Notes on a minibinder for a Burkholderiales antibiotic biosynthesis monooxygenase

An arginine stands at one end of the site on the target, an antibiotic biosynthesis monooxygenase from Burkholderiales. Beyond it lie helices rich in alanine and leucine, and part of a strand. Nothing here is measured in a lab: structures and outcomes alike are computed.

Target sequence: MTPGCTIIGNIHGRPEKREALLALLQTFITPTRQEPGCIEYQFHVSAGDPNHFMFYENWDSREVLAQHLAMPYLQPMIEREHELLARPVHIVHFEMLAPLQAVHPTDAPDGTNRADR

Starting binder, 66 residues: SLLVRPDGPPQMNAQAIIFHPGLSGDEAIRELEEFIRNMPLSPEDREIAELMLEVVKERVEAAKRQ

A model of the two together, with the target as the first chain:
Amino acid sequence: MTPGCTIIGNIHGRPEKREALLALLQTFITPTRQEPGCIEYQFHVSAGDPNHFMFYENWDSREVLAQHLAMPYLQPMIEREHELLARPVHIVHFEMLAPLQAVHPTDAPDGTNRADR
Amino acid sequence: SLLVRPDGPPQMNAQAIIFHPGLSGDEAIRELEEFIRNMPLSPEDREIAELMLEVVKERVEAAKRQ
Repeated sequence: MTPGCTIIGNIHGRPEKREALLALLQTFITPTRQEPGCIEYQFHVSAGDPNHFMFYENWDSREVLAQHLAMPYLQPMIEREHELLARPVHIVHFEMLAPLQAVHPTDAPDGTNRADR
Repeated sequence: SLLVRPDGPPQMNAQAIIFHPGLSGDEAIRELEEFIRNMPLSPEDREIAELMLEVVKERVEAAKRQ
């Protein structure tokens, strides 16, 4: 599978607001993963900077990404930008050159190679 | 537009327009069109902003049919 659009969303929080920012960012995960055309939406923190968060995102197309970026549940990030962030969100665009490895149904007894957090 | 920071990331400026509580849907479309027209956007940023404009237009049109 080759996504039509890959992005890295870099988020740099104010140190004194880390818990509030983390709480807000966590609210985006489930709704985003349920959007049509969301292939992958993974939330990370930098190993070297506890206030640098990163979303690794794969979308079916740039059109689907644009639909996501306009979702009303993202509004609190824009409203609280000055309160929570040390700098604006920085999106970097990529094109995937090596396709995602297909996930096969497993012969494992429980068959749960997908989906648990 | 006073809603737009010239040095801010283009997608956040577009989102600020789209999510602005004081703009109607038609006003948001005009502001986003002006943003796209007037800002020096990279090809990638222009494409995303134009696609976000299309999303807003579709939502406004759908709301009028309700």

The binder's first helix meets the target around Leu69, Ile78 and Ile91, and its third helix runs along target residues Arg62 to Ala70. An early binder loop reaches target Glu81, Pro88 and Val89. This design is the initial running best, and a change is carried forward only if it improves the prediction.

Trial 1. As a result of Q15I, predicted affinity decreases sharply. Gln15, in the binder's first helix, hydrogen bonds to the backbone of target Leu69 and rests against Ile78. Isoleucine touches both but cannot make that bond, and binder Phe19 loses target Leu74 and Ile78. The amide probably helps position the helix.

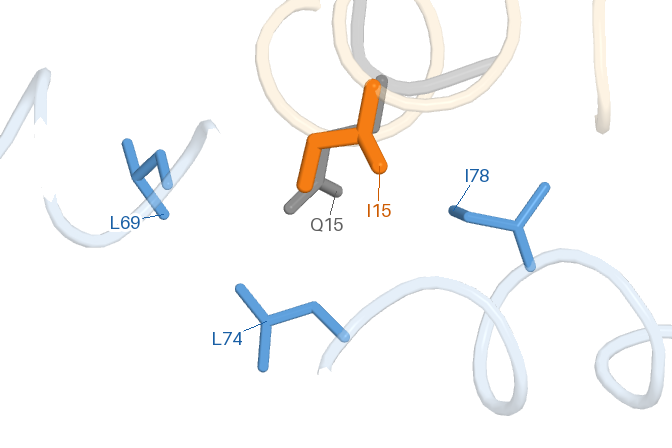
Q15I beside target Leu69, Leu74 and Ile78, with the old side chain gray, the new one orange and target residues blue. Throughout, dashed lines are the polar contacts of just the one model drawn; only those that persist from model to model count as bonds in the text.

Trial 2. The binder is modified through V55N, and its expected affinity falls. Val55, in the third helix, sits against target Ala66 and Gln67, which the polar asparagine only grazes. Binder Ile18 gains contact with target Ala70, but binder Arg59 loses its hold there. This spot seems to prefer a nonpolar side chain.

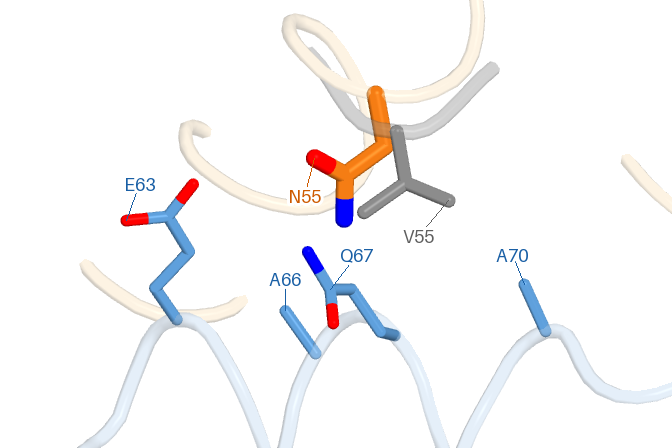
V55N near target Glu63, Ala66, Gln67 and Ala70.

Trial 3. Looking at M52F today, the predicted call is much weaker binding. Binder Met52 lies across target Ala66 and Leu69. Phenylalanine trades Ala66 for Ala70, which binder Ile18 also picks up, while binder Ile48 leaves target Leu65. A rigid ring may fit between the helices less well than flexible methionine.

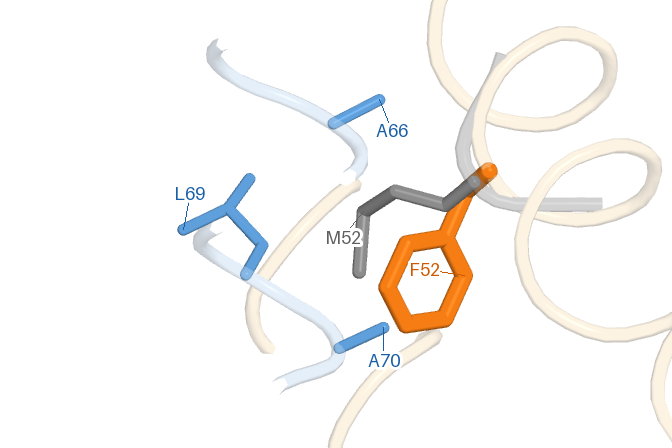
M52F with target Ala66, Leu69 and Ala70.

Trial 4. With L51P, modelled affinity decreases. Binder Leu51 leans on target Arg62 and Glu63, whereas proline reaches only Glu63. Proline also lacks the backbone hydrogen a helix uses for bonding, so it may strain the third helix as well.

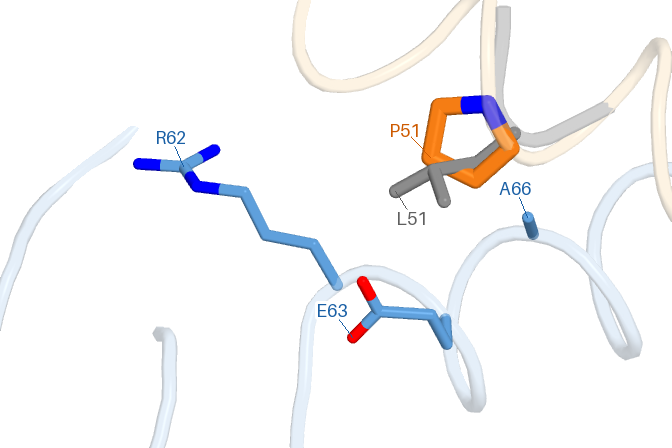
L51P facing target Arg62, Glu63 and Ala66.

Trial 5. The binder takes E47Q/R59V, and its predicted affinity falls steeply. In the running best, binder Glu47 forms a salt bridge with target Arg62, and binder Arg59 hydrogen bonds to the backbone of target Ala70. Glutamine lacks the charge and valine the hydrogen bond donor. The variant cannot be placed reliably, and either loss could be responsible.

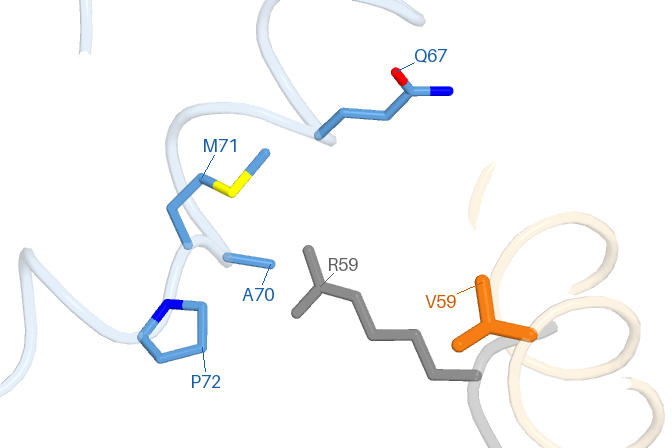
R59V, laid onto the earlier design's pose, near target Gln67, Ala70 and Pro72.

Trial 6. For D45H/R59S, the predicted call is reduced binding. Binder position 45 only brushes target His93 with either side chain. Serine at 59 has no lasting target contact, so the bond to Ala70 goes. Binder Gln11 gains target Leu69, and binder Pro9 loses target Pro88. Losing arginine's reach is the likelier cause, though the trial does not isolate it.

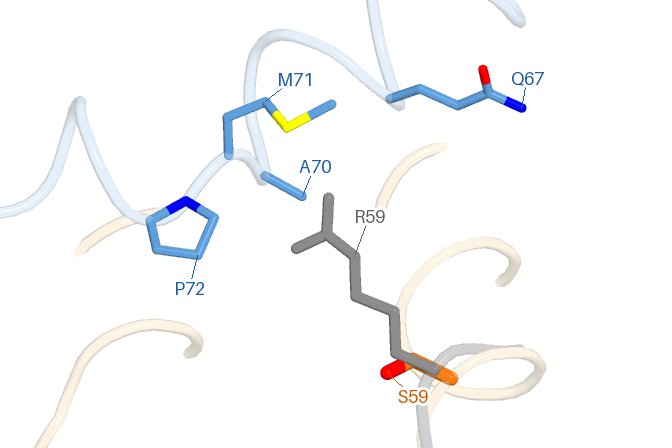
R59S near target Gln67, Ala70, Met71 and Pro72.

Trial 7. As a result of L51M/R59A, computed affinity drops greatly, and the binder's placement becomes uncertain. Methionine replaces the branched leucine against target Arg62 and Glu63, while alanine's side chain cannot bond to the Ala70 backbone. The cost cannot be divided between them.

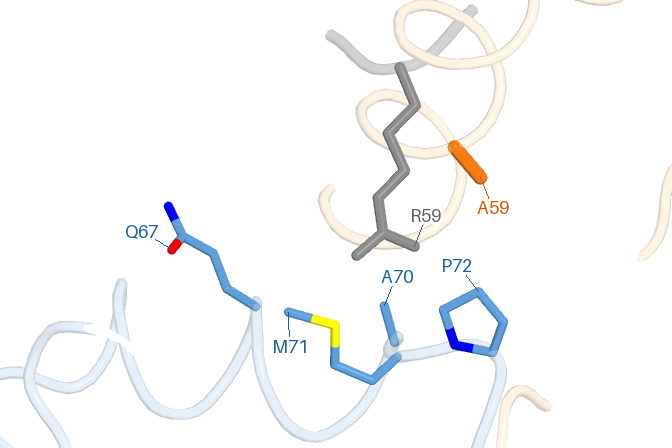
R59A, overlaid on the earlier design's pose, with target Gln67, Ala70 and Pro72.

Trial 8. The binder is modified through F19L/E44D, and its predicted affinity holds about steady. Binder Phe19 covers target Ala70, Met71, Pro72, Leu74, Gln75 and Ile78; leucine keeps Ala70, Leu74 and Gln75. At binder position 44, aspartate exchanges contact with target His93 for a salt bridge to Arg62. Elsewhere, the first helix gains contacts at target Leu69 and Ala70 and loses Glu81. Gains and losses may cancel, and neither change is kept.

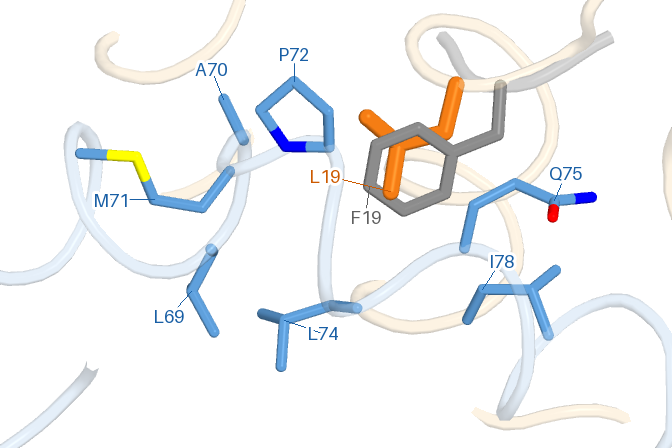
F19L among target Ala70, Met71, Pro72, Leu74, Gln75 and Ile78.

Trial 9. Looking at I18P, the prediction is far weaker binding. Binder Ile18 only skims target Ala70, and proline skims Ile78 instead. Yet the whole binder shifts: its Arg5, Pro9 and Gln11 lose target Glu81, Pro88 and Ile91 respectively, while its Asp45 gains a hydrogen bond to His93. Proline probably distorts the first helix.

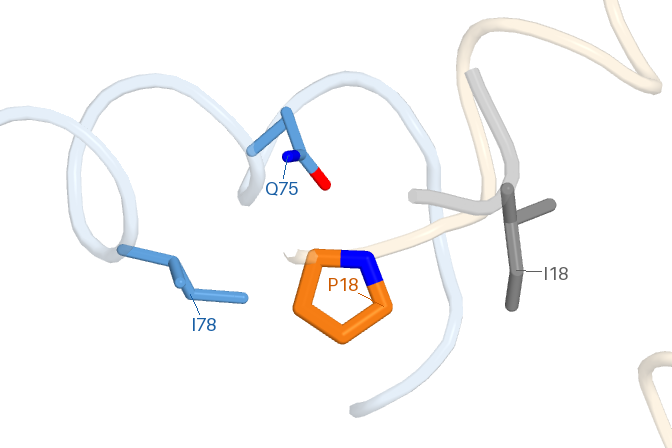
I18P near target Gln75 and Ile78, with the old binder laid onto the new pose.

Trial 10. With L51K/R59W, expected affinity decreases sharply. Lysine puts a positive charge where leucine meets target Arg62, and tryptophan puts a bulky ring where arginine bonds to target Ala70. Repulsion and poor fit are both plausible, but there is no dependable model of the complex to check.

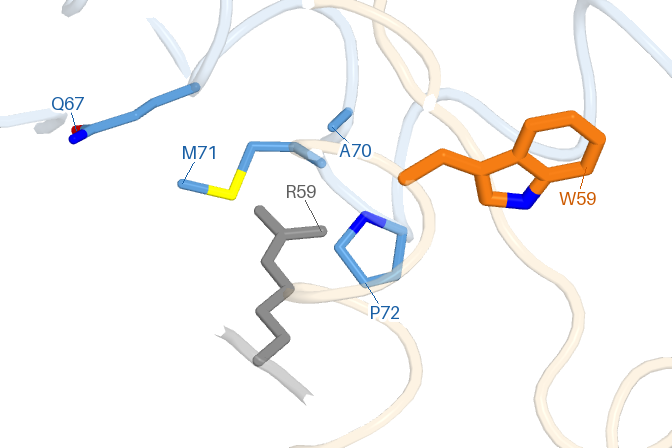
R59W, set on the earlier design's pose, beside target Gln67, Ala70 and Pro72.

Trial 11. The binder takes F19K/M52Y, and its modelled affinity falls far, with no clear binding position. Lysine brings charge to the largely nonpolar target patch around Leu74 and Ile78. Tyrosine brings a ring to target Ala66 and Leu69, as phenylalanine does in trial 3. Either could do the damage.

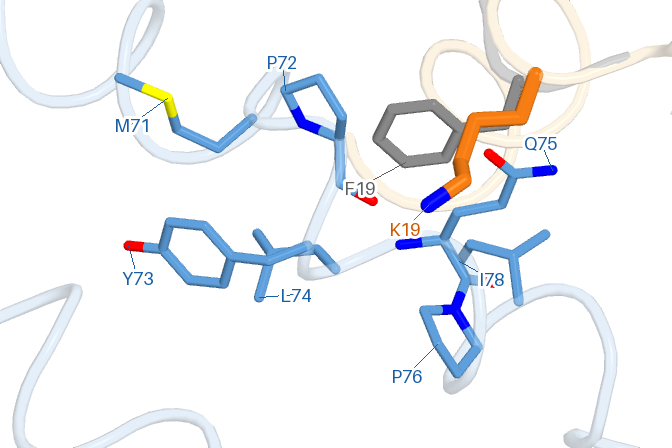
F19K, laid onto the earlier design's pose, with target Pro72, Leu74, Gln75 and Ile78.

Trial 12. For E44S/I48V, the predicted call is reduced binding. Serine keeps the contact that binder Glu44 makes with target His93. Binder Ile48 presses on target Leu65 and Leu69, but the shorter valine hardly reaches Ala66, Leu69 or His93. Looser packing at 48 is a plausible cause, even though binder Gln15 settles against target Leu69.

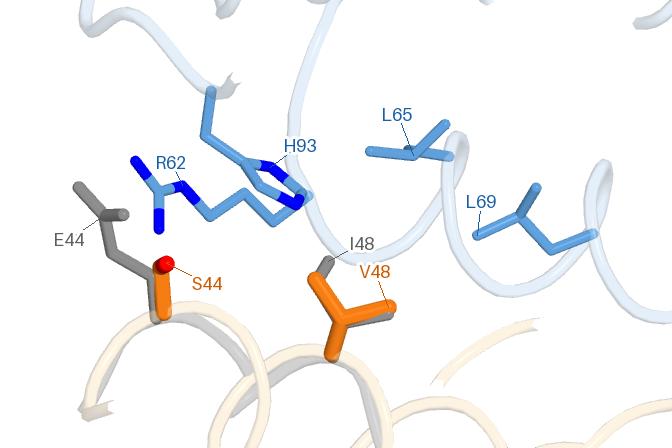
E44S/I48V with target Arg62, Leu65, Leu69 and His93.

Trial 13. As a result of M12V/L51E, predicted affinity decreases greatly. Binder Met12 stretches to target Ile78, Glu81 and Val89, and valine is both shorter and less suited to a helix. Glutamate at 51 would bring like charge toward target Glu63. These remain inferences, since the variant finds no convincing position on the target.

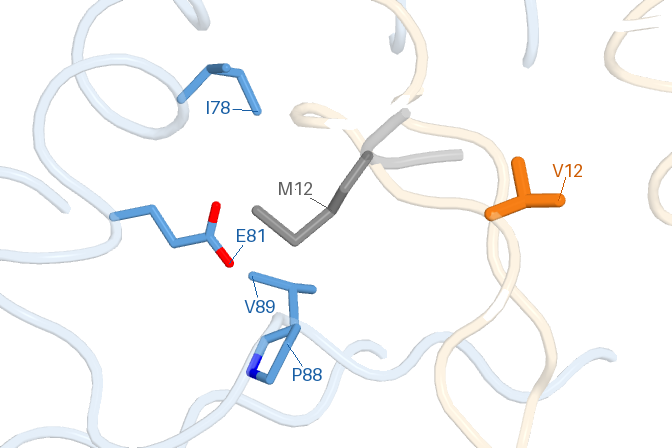
M12V, overlaid on the earlier design's pose, near target Ile78, Glu81 and Val89.

Trial 14. The binder is modified through R5D/E44V, and its predicted affinity rises. Valine at 44 keeps target His93 and adds contact with Arg62, whose long stem can suit a nonpolar neighbour. Aspartate at 5 turns a salt bridge with target Glu81 into a meeting of like charges. Binder Pro9 moves from target Pro88 to Ile91, binder Gln11 and Gln15 close on target Leu69, and binder Ile48 leaves target Leu65. Better packing may outweigh the repulsion, but neither change is tested alone. Both are carried forward as the running best.

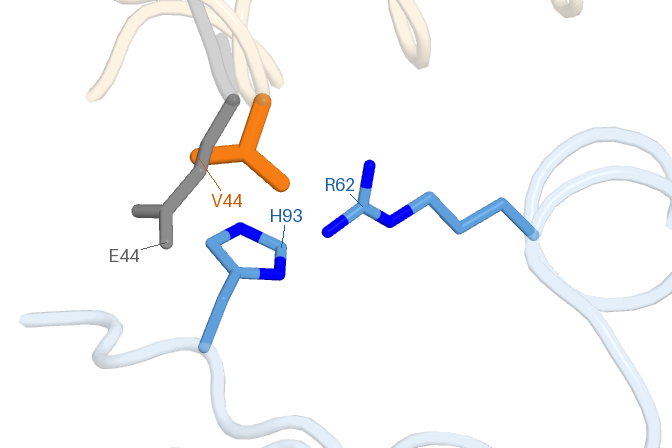
E44V beside target Arg62 and His93.

Trial 15. Looking at M12Y on this new background, the predicted call is weaker binding. Binder Met12 now touches target Ile78 and Val89. Tyrosine keeps Ile78 but swaps Val89 for charged Glu81, probably a poorer packing partner. Methionine stays.

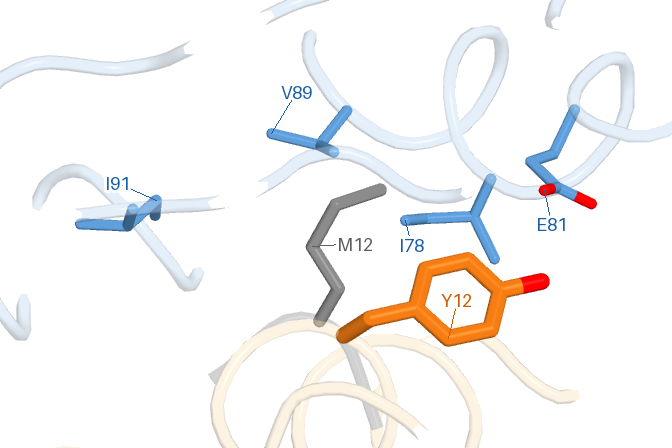
M12Y among target Ile78, Glu81, Val89 and Ile91.

Trial 16. With Q11Y/M52L, computed affinity decreases. Binder Gln11 lies against target Leu69 and Ile91 and hydrogen bonds to His93; tyrosine touches the same residues without the bond. Leucine at 52 keeps target Ala66 and Leu69 and adds Ala70, while binder Phe19 loses target Leu74. The missing bond may matter more than the added packing. Neither change is kept.

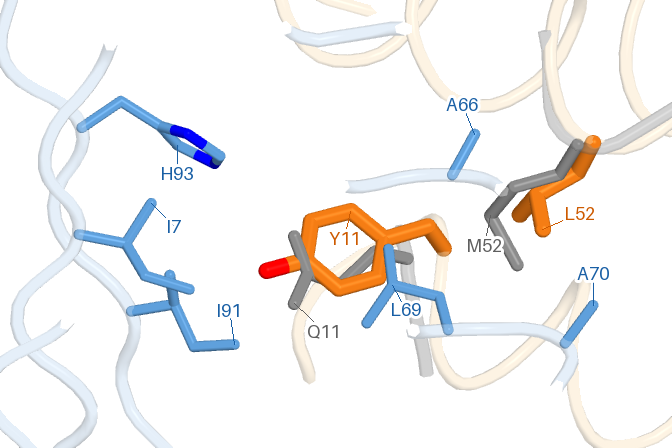
Q11Y/M52L with target Ala66, Leu69, Ala70, Ile91 and His93.

Trial 17. The binder takes D45A/E47R, and its expected affinity falls steeply, leaving no trustworthy bound structure. Binder Asp45 scarcely meets target His93, whereas binder Glu47 pairs with target Arg62. Reversing that charge would set arginine against arginine, which is the likelier explanation and is consistent with trial 5.

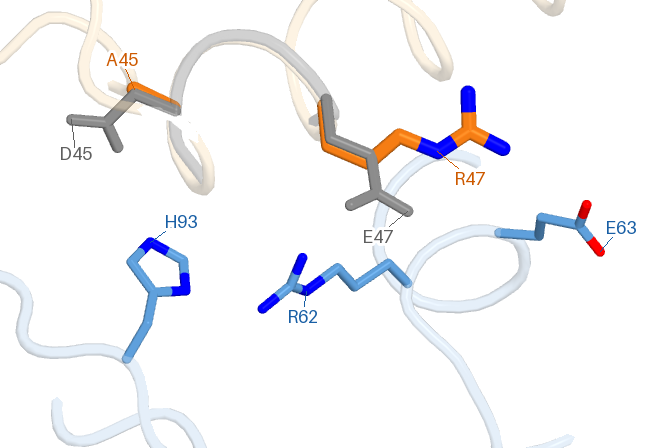
D45A/E47R, laid onto the earlier design's pose, near target Arg62, Glu63 and His93.

Trial 18. For G8R, the predicted call is enhanced binding. Gly8, in the binder's loop, only brushes target Pro88. Arginine reaches out to form a salt bridge with target Glu81, and binder Met12 gains target Ile91. The gain probably comes from giving Glu81 a positive partner again after R5D. The change joins the running best.

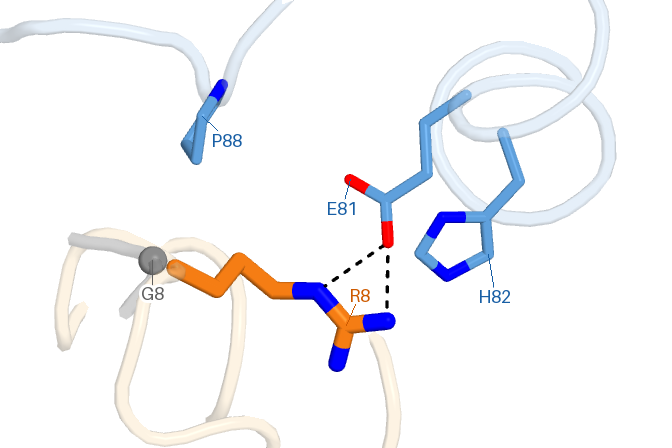
G8R near target Glu81, His82 and Pro88.

The best design overall carries R5D/G8R/E44V. It is predicted to bind far better than the starting design, and its interface is modelled with confidence.

Final binder: SLLVDPDRPPQMNAQAIIFHPGLSGDEAIRELEEFIRNMPLSPVDREIAELMLEVVKERVEAAKRQ

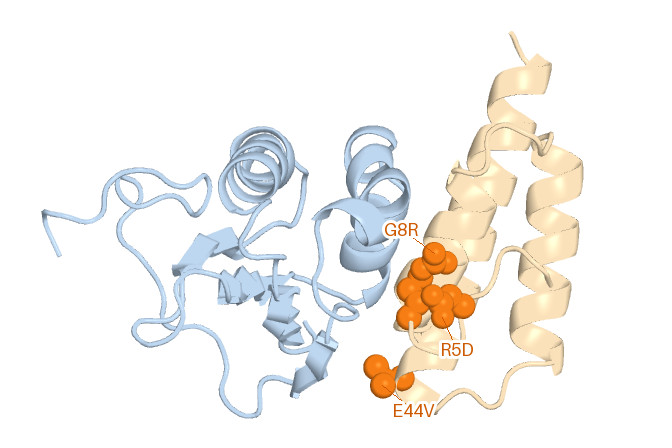
The final complex, with the target pale blue, the binder pale orange and side chains that differ from the start as orange spheres.

The predictions favor a binder that covers the target's nonpolar surface around Ala66, Leu69, Ala70 and Ile78 and pairs with the charges on either side. That means an acid at binder position 47 for target Arg62, and a loop arginine, here at 8, for target Glu81. They also favor long polar side chains that hydrogen bond: binder Gln15 and Arg59 to the target backbone at Leu69 and Ala70, and binder Gln11 to target His93. The evidence for positions 11, 47 and 59 comes only from paired changes.

For packing, the favored binder residues are flexible methionines at 12 and 52, leucine at 51, valine at 55 and, less certainly, valine at 44 and isoleucine at 48. Phe19 makes broad contact, though leucine is tolerated there alongside E44D. The predictions disfavor proline in the contacting helices, aromatic rings in place of the methionines, asparagine at 55, and variants that put charge at 51, remove the acid at 47 or give up the hydrogen bonds to the target's backbone.